# A nanobody against a GYD domain-containing protein

The nanobody covered a surface of a GYD domain-containing protein from Chloroflexota where a helix lay beside several strands and loops. This patch combined hydrophobic side chains with acidic residues and accessible backbone groups. All structures and outcomes here were predicted from models of the complex, and none was measured.

Target sequence: MLFFLLANLTDDGLQACVENPDYFAEACDTVKVPGARLLSRYATLGQYDFVVLVEADSAQTMSRLSVVLGANAHVHVESMQAITAHLMSEREEELIRSSEPDRQRSDGPAQAAS

Starting nanobody: EVQLVESGGGVVQPGGSLRLSCAASGFTSDVYFMYWYRQAAGIERELIASIIAGGYIRYVDSVKGRFTISRDNSENTMYLQMNSLRAEDTGLYYCARLEFAVSPSGSNKTYWGQGTLVTVSS

Modelled complex:
Amino acid sequence: MLFFLLANLTDDGLQACVENPDYFAEACDTVKVPGARLLSRYATLGQYDFVVLVEADSAQTMSRLSVVLGANAHVHVESMQAITAHLMSEREEELIRSSEPDRQRSDGPAQAAS
Amino acid sequence: EVQLVESGGGVVQPGGSLRLSCAASGFTSDVYFMYWYRQAAGIERELIASIIAGGYIRYVDSVKGRFTISRDNSENTMYLQMNSLRAEDTGLYYCARLEFAVSPSGSNKTYWGQGTLVTVSS
Repeated sequence: MLFFLLANLTDDGLQACVENPDYFAEACDTVKVPGARLLSRYATLGQYDFVVLVEADSAQTMSRLSVVLGANAHVHVESMQAITAHLMSEREEELIRSSEPDRQRSDGPAQAAS
Repeated sequence: EVQLVESGGGVVQPGGSLRLSCAASGFTSDVYFMYWYRQAAGIERELIASIIAGGYIRYVDSVKGRFTISRDNSENTMYLQMNSLRAEDTGLYYCARLEFAVSPSGSNKTYWGQGTLVTVSS
């Protein structure tokens, strides 16, 4: 299951990040919650300080991760489940296909006889 | 070359007002947090307000309702409007910027200004 973990630093978290610019990244690296894997992290331009993409085996696992990360990184945490959907038009798919390199082309000279 | 320069400090009576400025130059990242800190003599710096690039603003309780943080992105300047000043607001006021690296070879870094002195006395 895929989730976005939406985080805002507390006052203590703001202090920690100013003193150590890598504080949030380090807190994410040290968090170990069975059934959850942190895929990527973003500093965002909006109402949240950070967004973390998480793969987790259940909503209960996400609840545990939220508590542990909240304590370790000094953040308030919200989460939302994400479900992959096809959000690309046929025209956009055609544009992307026309810009991709030809996978059948090879630089190997041994392939010229085929 | 990156730089933060505070200005607008001075001497003011209790109940008075001041507006501080923090001019940022040389920064190229759009992903950063900006802060106001203050430091009274003999104590640690304290966070008083923050604003992120997306405009979300936070204050500590001791300044809520009296101080207003704002920014002018066209001038790369953050402001702190301080109203209803009290003797306990006396101190050296700093701006700080936490900048996140946008490339794999870059490093996250905190930058500090030199500070501007605010004195509230009768």

Numbering runs sequentially along each chain, without an antibody scheme. Every replacement was made in the binder, and the contact partners named belong to the target. Each mutant was built from and compared with the current lead, initially the starting nanobody.

## 1. Arg58 to Met and Thr110 to Tyr

Replacing Arg58 with Met in CDR2 and Thr110 with Tyr in CDR3 lowered predicted affinity. Arg58 had hydrogen-bonded to the target's Leu9 backbone, touched Leu14 and formed a salt bridge with Asp49, while Thr110 had bonded to the Val18 backbone. The mutant could not be placed reliably, and neither replacement could be blamed alone.

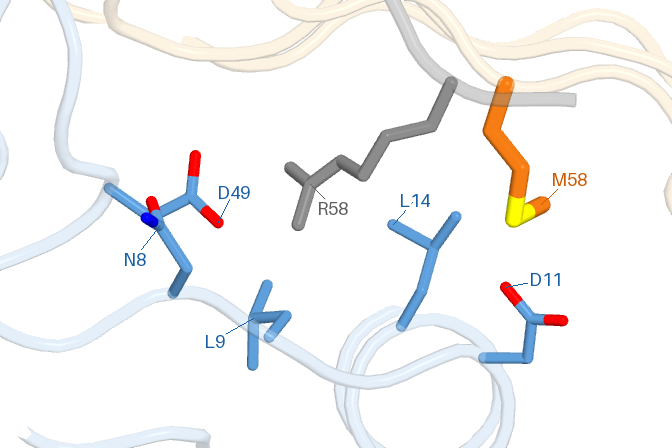
Arg58 (gray) to Met (orange), with target residues in blue, including Leu9, Leu14 and Asp49. The close-ups each come from a single predicted structure, whose polar contacts are dashed; the text goes by what most predictions agree on, which may be fewer bonds.

## 2. Phe33 to Leu

Phe33 to Leu, in CDR1, underperformed in silico. The ring had rested against the target's Asp49 and Phe50. Leucine may have filled that space less well, though no dependable binding geometry emerged to confirm this.

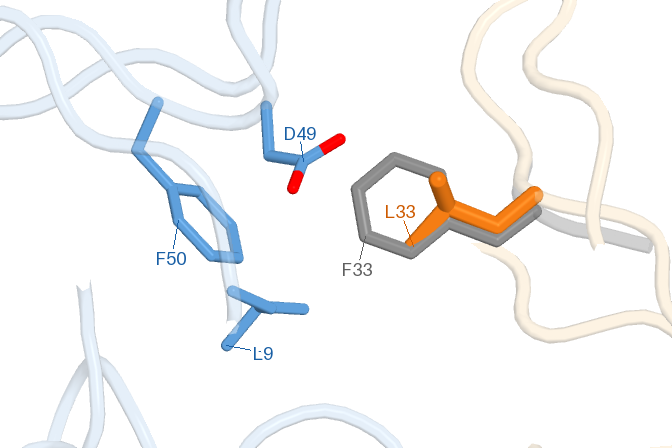
Phe33 to Leu, with target Leu9, Asp49 and Phe50.

## 3. Gly54 to Tyr

Gly54 to Tyr, in CDR2, left predicted affinity essentially unchanged. Glycine had grazed the target's Leu45 and Gly46, and tyrosine lay more fully against Leu45. The added contact brought no evident benefit, so glycine stayed.

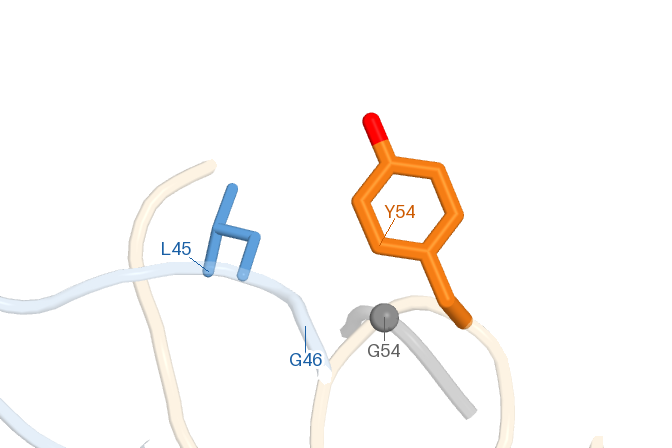
Gly54 to Tyr, beside target Leu45 and Gly46.

## 4. Val31 to Tyr

Val31 to Tyr, in CDR1, gave a predicted gain and entered the current lead. Valine had scarcely reached the target's Ala43, whereas tyrosine spanned Ala43, Thr44 and Leu45 and hydrogen-bonded to the Asp49 backbone. The binder's Tyr35 also gained a bond to the Leu14 backbone. The ring's greater reach probably outweighed some packing lost elsewhere.

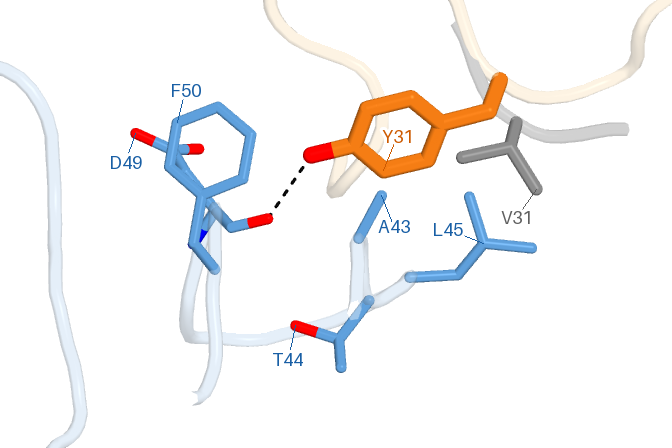
Val31 to Tyr, with target Ala43, Thr44, Leu45 and Asp49.

## 5. Tyr35 to Phe and Arg58 to Lys

The mutant combining Tyr35 to Phe, in CDR1, with Arg58 to Lys was inferior by the score, and its placement was uncertain. Phenylalanine lacks the hydroxyl that had bonded to the target's Leu14 backbone. Lysine keeps the charge but lacks the branched head with which Arg58 had by then bridged the Leu9 backbone and Asp11. Either difference could have mattered.

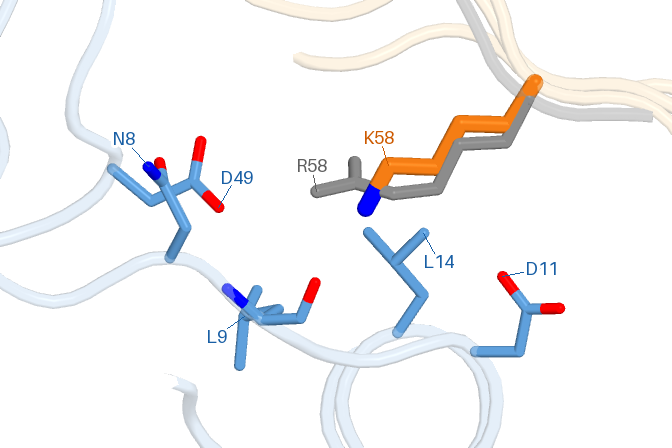
Arg58 to Lys, near target Leu9, Asp11 and Leu14.

## 6. Tyr31 to Trp and Phe33 to Tyr

Together, Tyr31 to Trp and Phe33 to Tyr produced a predicted loss. Trp31 still covered the target's Thr44 and Leu45 but gave up Ala43 and the Asp49 backbone bond. Tyr33 bonded to Asp49, abandoning the packing that phenylalanine had made with Leu9 and Leu14. The new polar contacts apparently did not repay these losses.

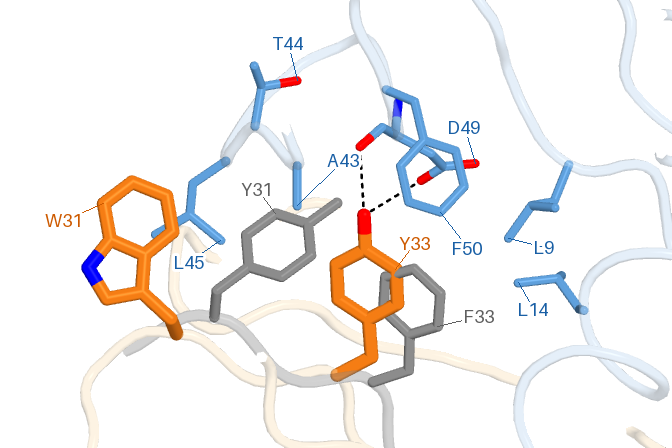
Tyr31 to Trp and Phe33 to Tyr, with target Leu9, Leu14, Ala43, Leu45 and Asp49.

## 7. Ile52 to Thr

With Ile52 changed to Thr in CDR2, predicted affinity was higher, and the replacement was kept. Isoleucine had brushed the target's Leu14 and Asp49, and threonine brushed only Asp49. These contacts did not explain the gain, although a small polar group may sit more comfortably near a carboxylate.

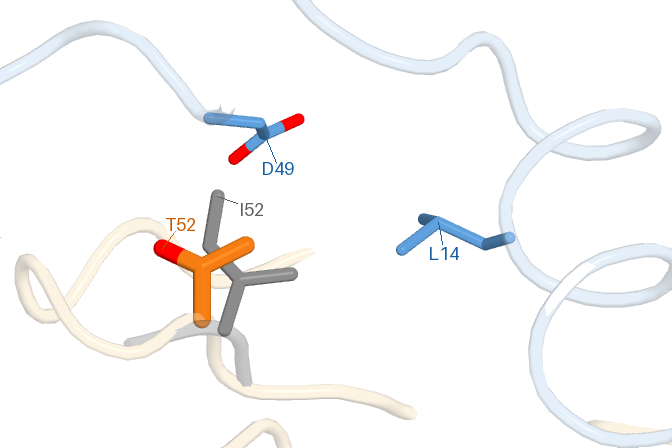
Ile52 to Thr, with target Leu14 and Asp49.

## 8. Thr52 to Lys

Thr52 to Lys was far inferior by the score. Where threonine had hardly met the target, lysine reached Leu45, bonded to the Gly46 and Tyr48 backbones and formed a salt bridge with Asp49. However, the binder's Tyr31 lost Ala43, Phe33 lost Leu14, and Tyr35 lost its backbone bond. The long side chain seemed to make its contacts at the expense of CDR1.

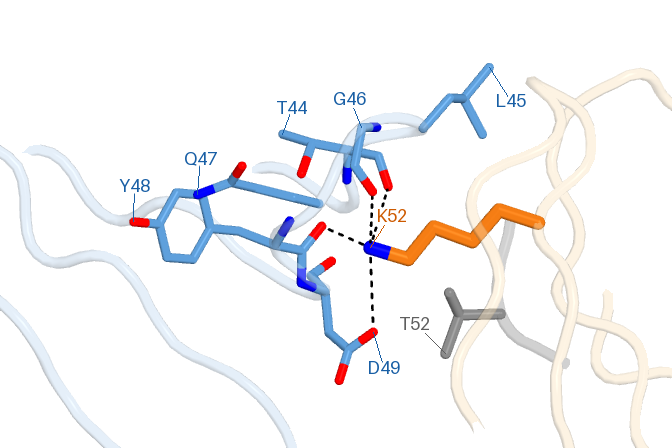
Thr52 to Lys, with target Leu45, Gly46, Tyr48 and Asp49.

## 9. Arg58 to Tyr and Thr110 to Leu

Pairing Arg58 to Tyr with Thr110 to Leu lowered predicted affinity. Tyr58 leaned on the target's Asp11 and Leu14, and Leu110 on Val18, but the hydrogen bonds to the Leu9 and Val18 backbones disappeared. Packing was probably a poor substitute at one or both sites.

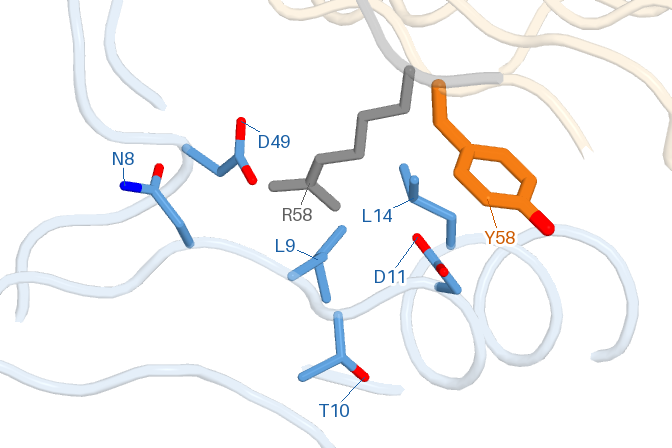
Arg58 to Tyr, beside target Leu9, Asp11 and Leu14.

## 10. Tyr31 to Pro

Tyr31 to Pro caused a large predicted loss. Coverage of the target's Ala43, Thr44 and Leu45 shrank to a faint touch on Leu45, while Phe33's packing and Tyr35's hydrogen bond at target Leu14 also went. Proline lacks tyrosine's reach and may also have distorted the loop.

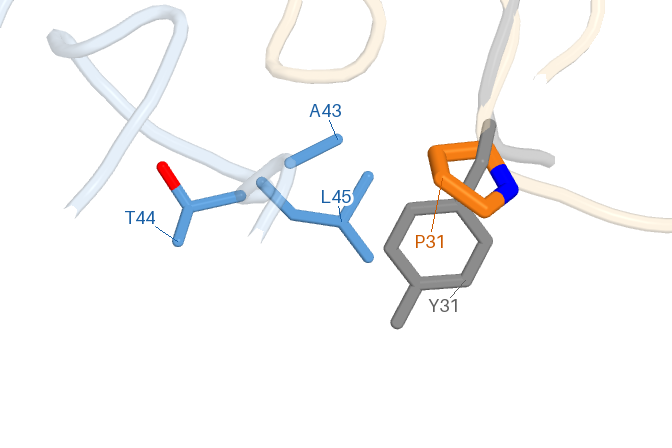
Tyr31 to Pro, with target Ala43, Thr44 and Leu45.

## 11. Tyr31 to Trp and Arg58 to Ile

The mutant carrying Tyr31 to Trp and Arg58 to Ile underperformed severely in silico. Trp31 retained the target's Ala43 and Leu45 but lost Thr44. Ile58 retained Leu14, but its hydrocarbon side chain could not bond to the Leu9 backbone. Their shares of the loss could not be separated.

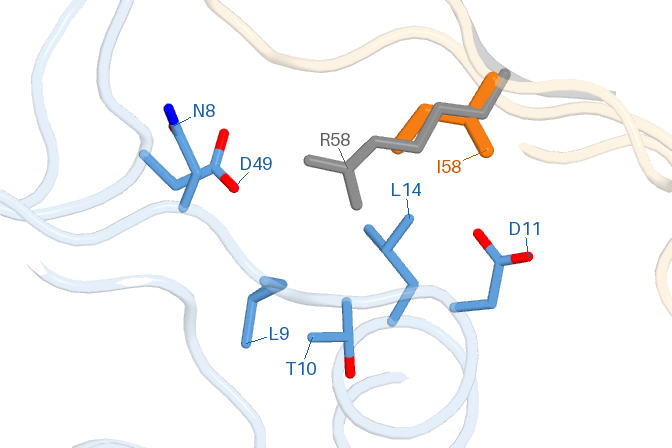
Arg58 to Ile, near target Leu9, Asp11 and Leu14.

## 12. Phe33 to Arg

Changing Phe33 to Arg gave lower predicted affinity. Arginine bonded to the target's Thr44 and Asp49 backbones but left Leu9 and Leu14, which the ring had covered. The nanobody shifted, gaining some contacts while Tyr31 lost target Ala43 and Leu98 lost target Cys17. This site appeared to prefer a nonpolar ring.

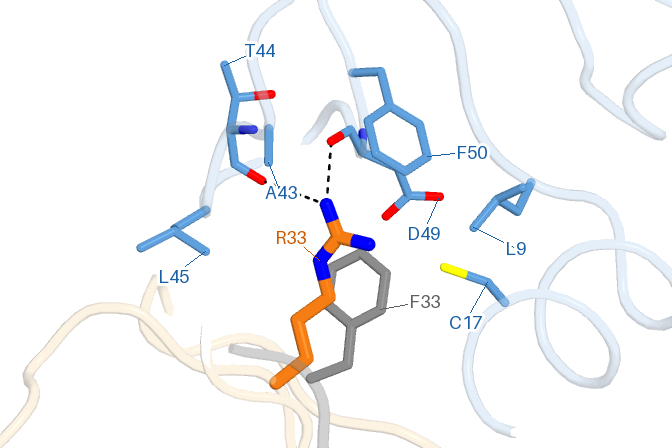
Phe33 to Arg, with target Leu9, Thr44 and Asp49.

## 13. Thr110 to Met

Thr110 to Met ranked below the current lead by the score. Both side chains touched the target's Val18, but only threonine hydrogen-bonded to its backbone. That bond probably mattered, since the loss came despite a new one from the binder's Asn108 backbone to Asp22.

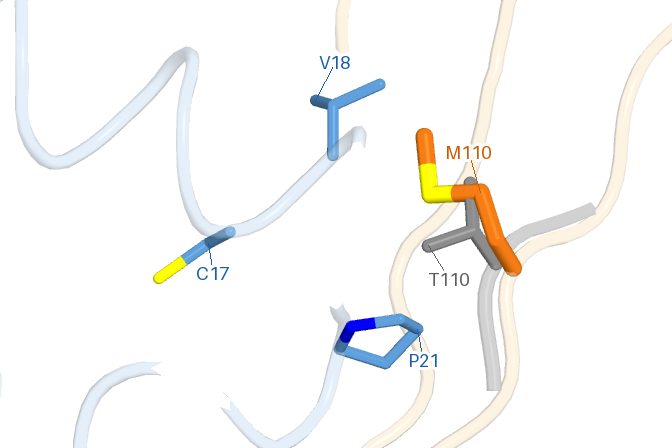
Thr110 to Met, with target Cys17, Val18 and Pro21.

## 14. Tyr56 to Arg and Phe100 to Ile

Tyr56 to Arg in CDR2, together with Phe100 to Ile in CDR3, outperformed the current lead in silico, and both were carried forward. Tyr56 had by then lacked a stable partner. Arg56 lay against the target's Asn8, formed a salt bridge with Asp49 and took over the Leu9 backbone bond from Arg58. Ile100 merely skimmed Pro21, where phenylalanine had covered Ala43 and Phe50. The contacts suggested a benefit from arginine, but neither replacement was tested alone.

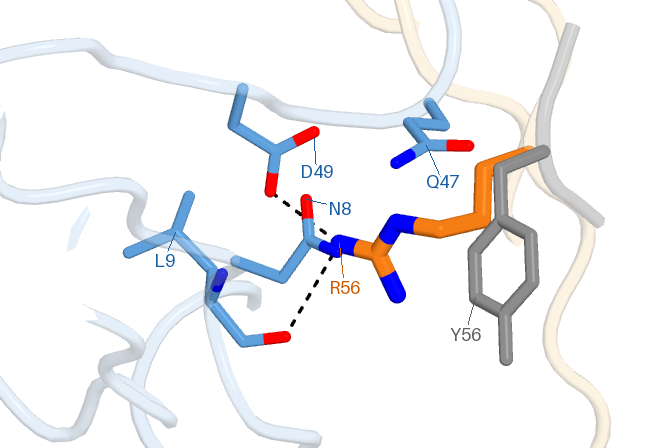
Tyr56 to Arg, with target Asn8, Leu9, Gln47 and Asp49.

## 15. Leu98 to Phe

Leu98 to Phe, in CDR3, was superior by the score and was retained. Both residues sat against the target's Cys17 and Pro21, so the broader ring may simply have fitted this nonpolar patch more closely. Contacts elsewhere were both gained and lost, with the binder's Ile100 now reaching Ala43.

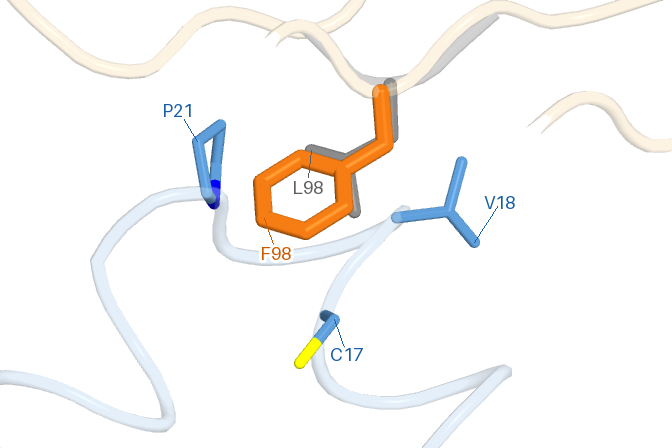
Leu98 to Phe, beside target Cys17, Val18 and Pro21.

## 16. Phe98 to Tyr

Phe98 to Tyr made no appreciable difference to predicted affinity, so phenylalanine stayed. Tyrosine kept the target's Cys17 and Pro21, added Val18 and bonded to the Pro21 backbone. The cost of stripping water from its hydroxyl may have offset that bond.

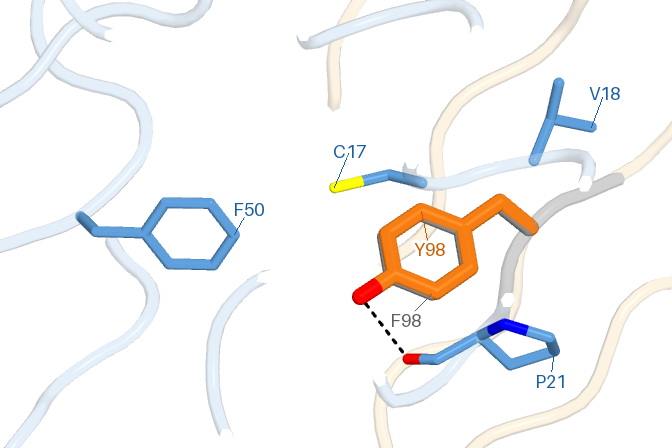
Phe98 to Tyr, with target Cys17, Val18, Pro21 and Phe50.

## What this target wants from a binder

The best design carried Tyr31, Thr52, Arg56, Phe98 and Ile100. Its predicted affinity was far higher than the starting nanobody's, and its interface was modeled with confidence.

Final sequence: EVQLVESGGGVVQPGGSLRLSCAASGFTSDYYFMYWYRQAAGIERELIASITAGGRIRYVDSVKGRFTISRDNSENTMYLQMNSLRAEDTGLYYCARFEIAVSPSGSNKTYWGQGTLVTVSS

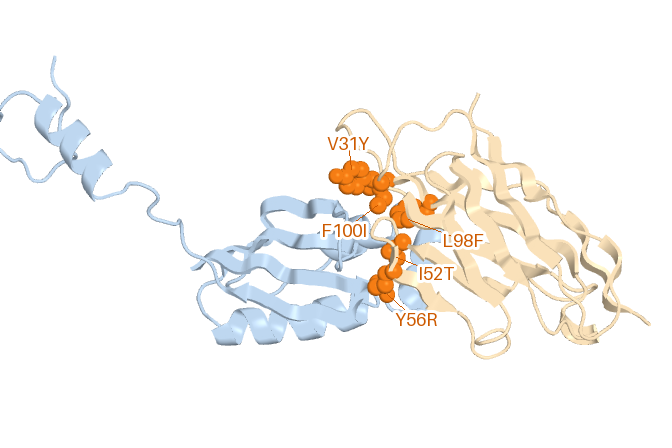
The whole final complex, with the target pale blue, the binder pale orange and side chains differing from the start as orange spheres.

The predictions favored aromatic binder residues over the target's hydrophobic patches: Tyr31 across Ala43 to Leu45, Phe33 against Leu9 and Leu14, and Phe or Tyr at 98 over Cys17 and Pro21. Around them, the preferred design bonded to target backbone through Tyr35, Asn108 and Thr110, and met the acidic Asp49 and Asp11 with Arg56 and Arg58, respectively. Support for each arginine came only from paired replacements. At binder position 52, small, polar threonine did best.

The predictions disfavored proline at 31, leucine or arginine at 33, lysine at 52 and methionine at 110, as well as every mutant that removed Arg58. Added hydrogen bonds and salt bridges tended not to pay when they displaced the aromatic packing of CDR1.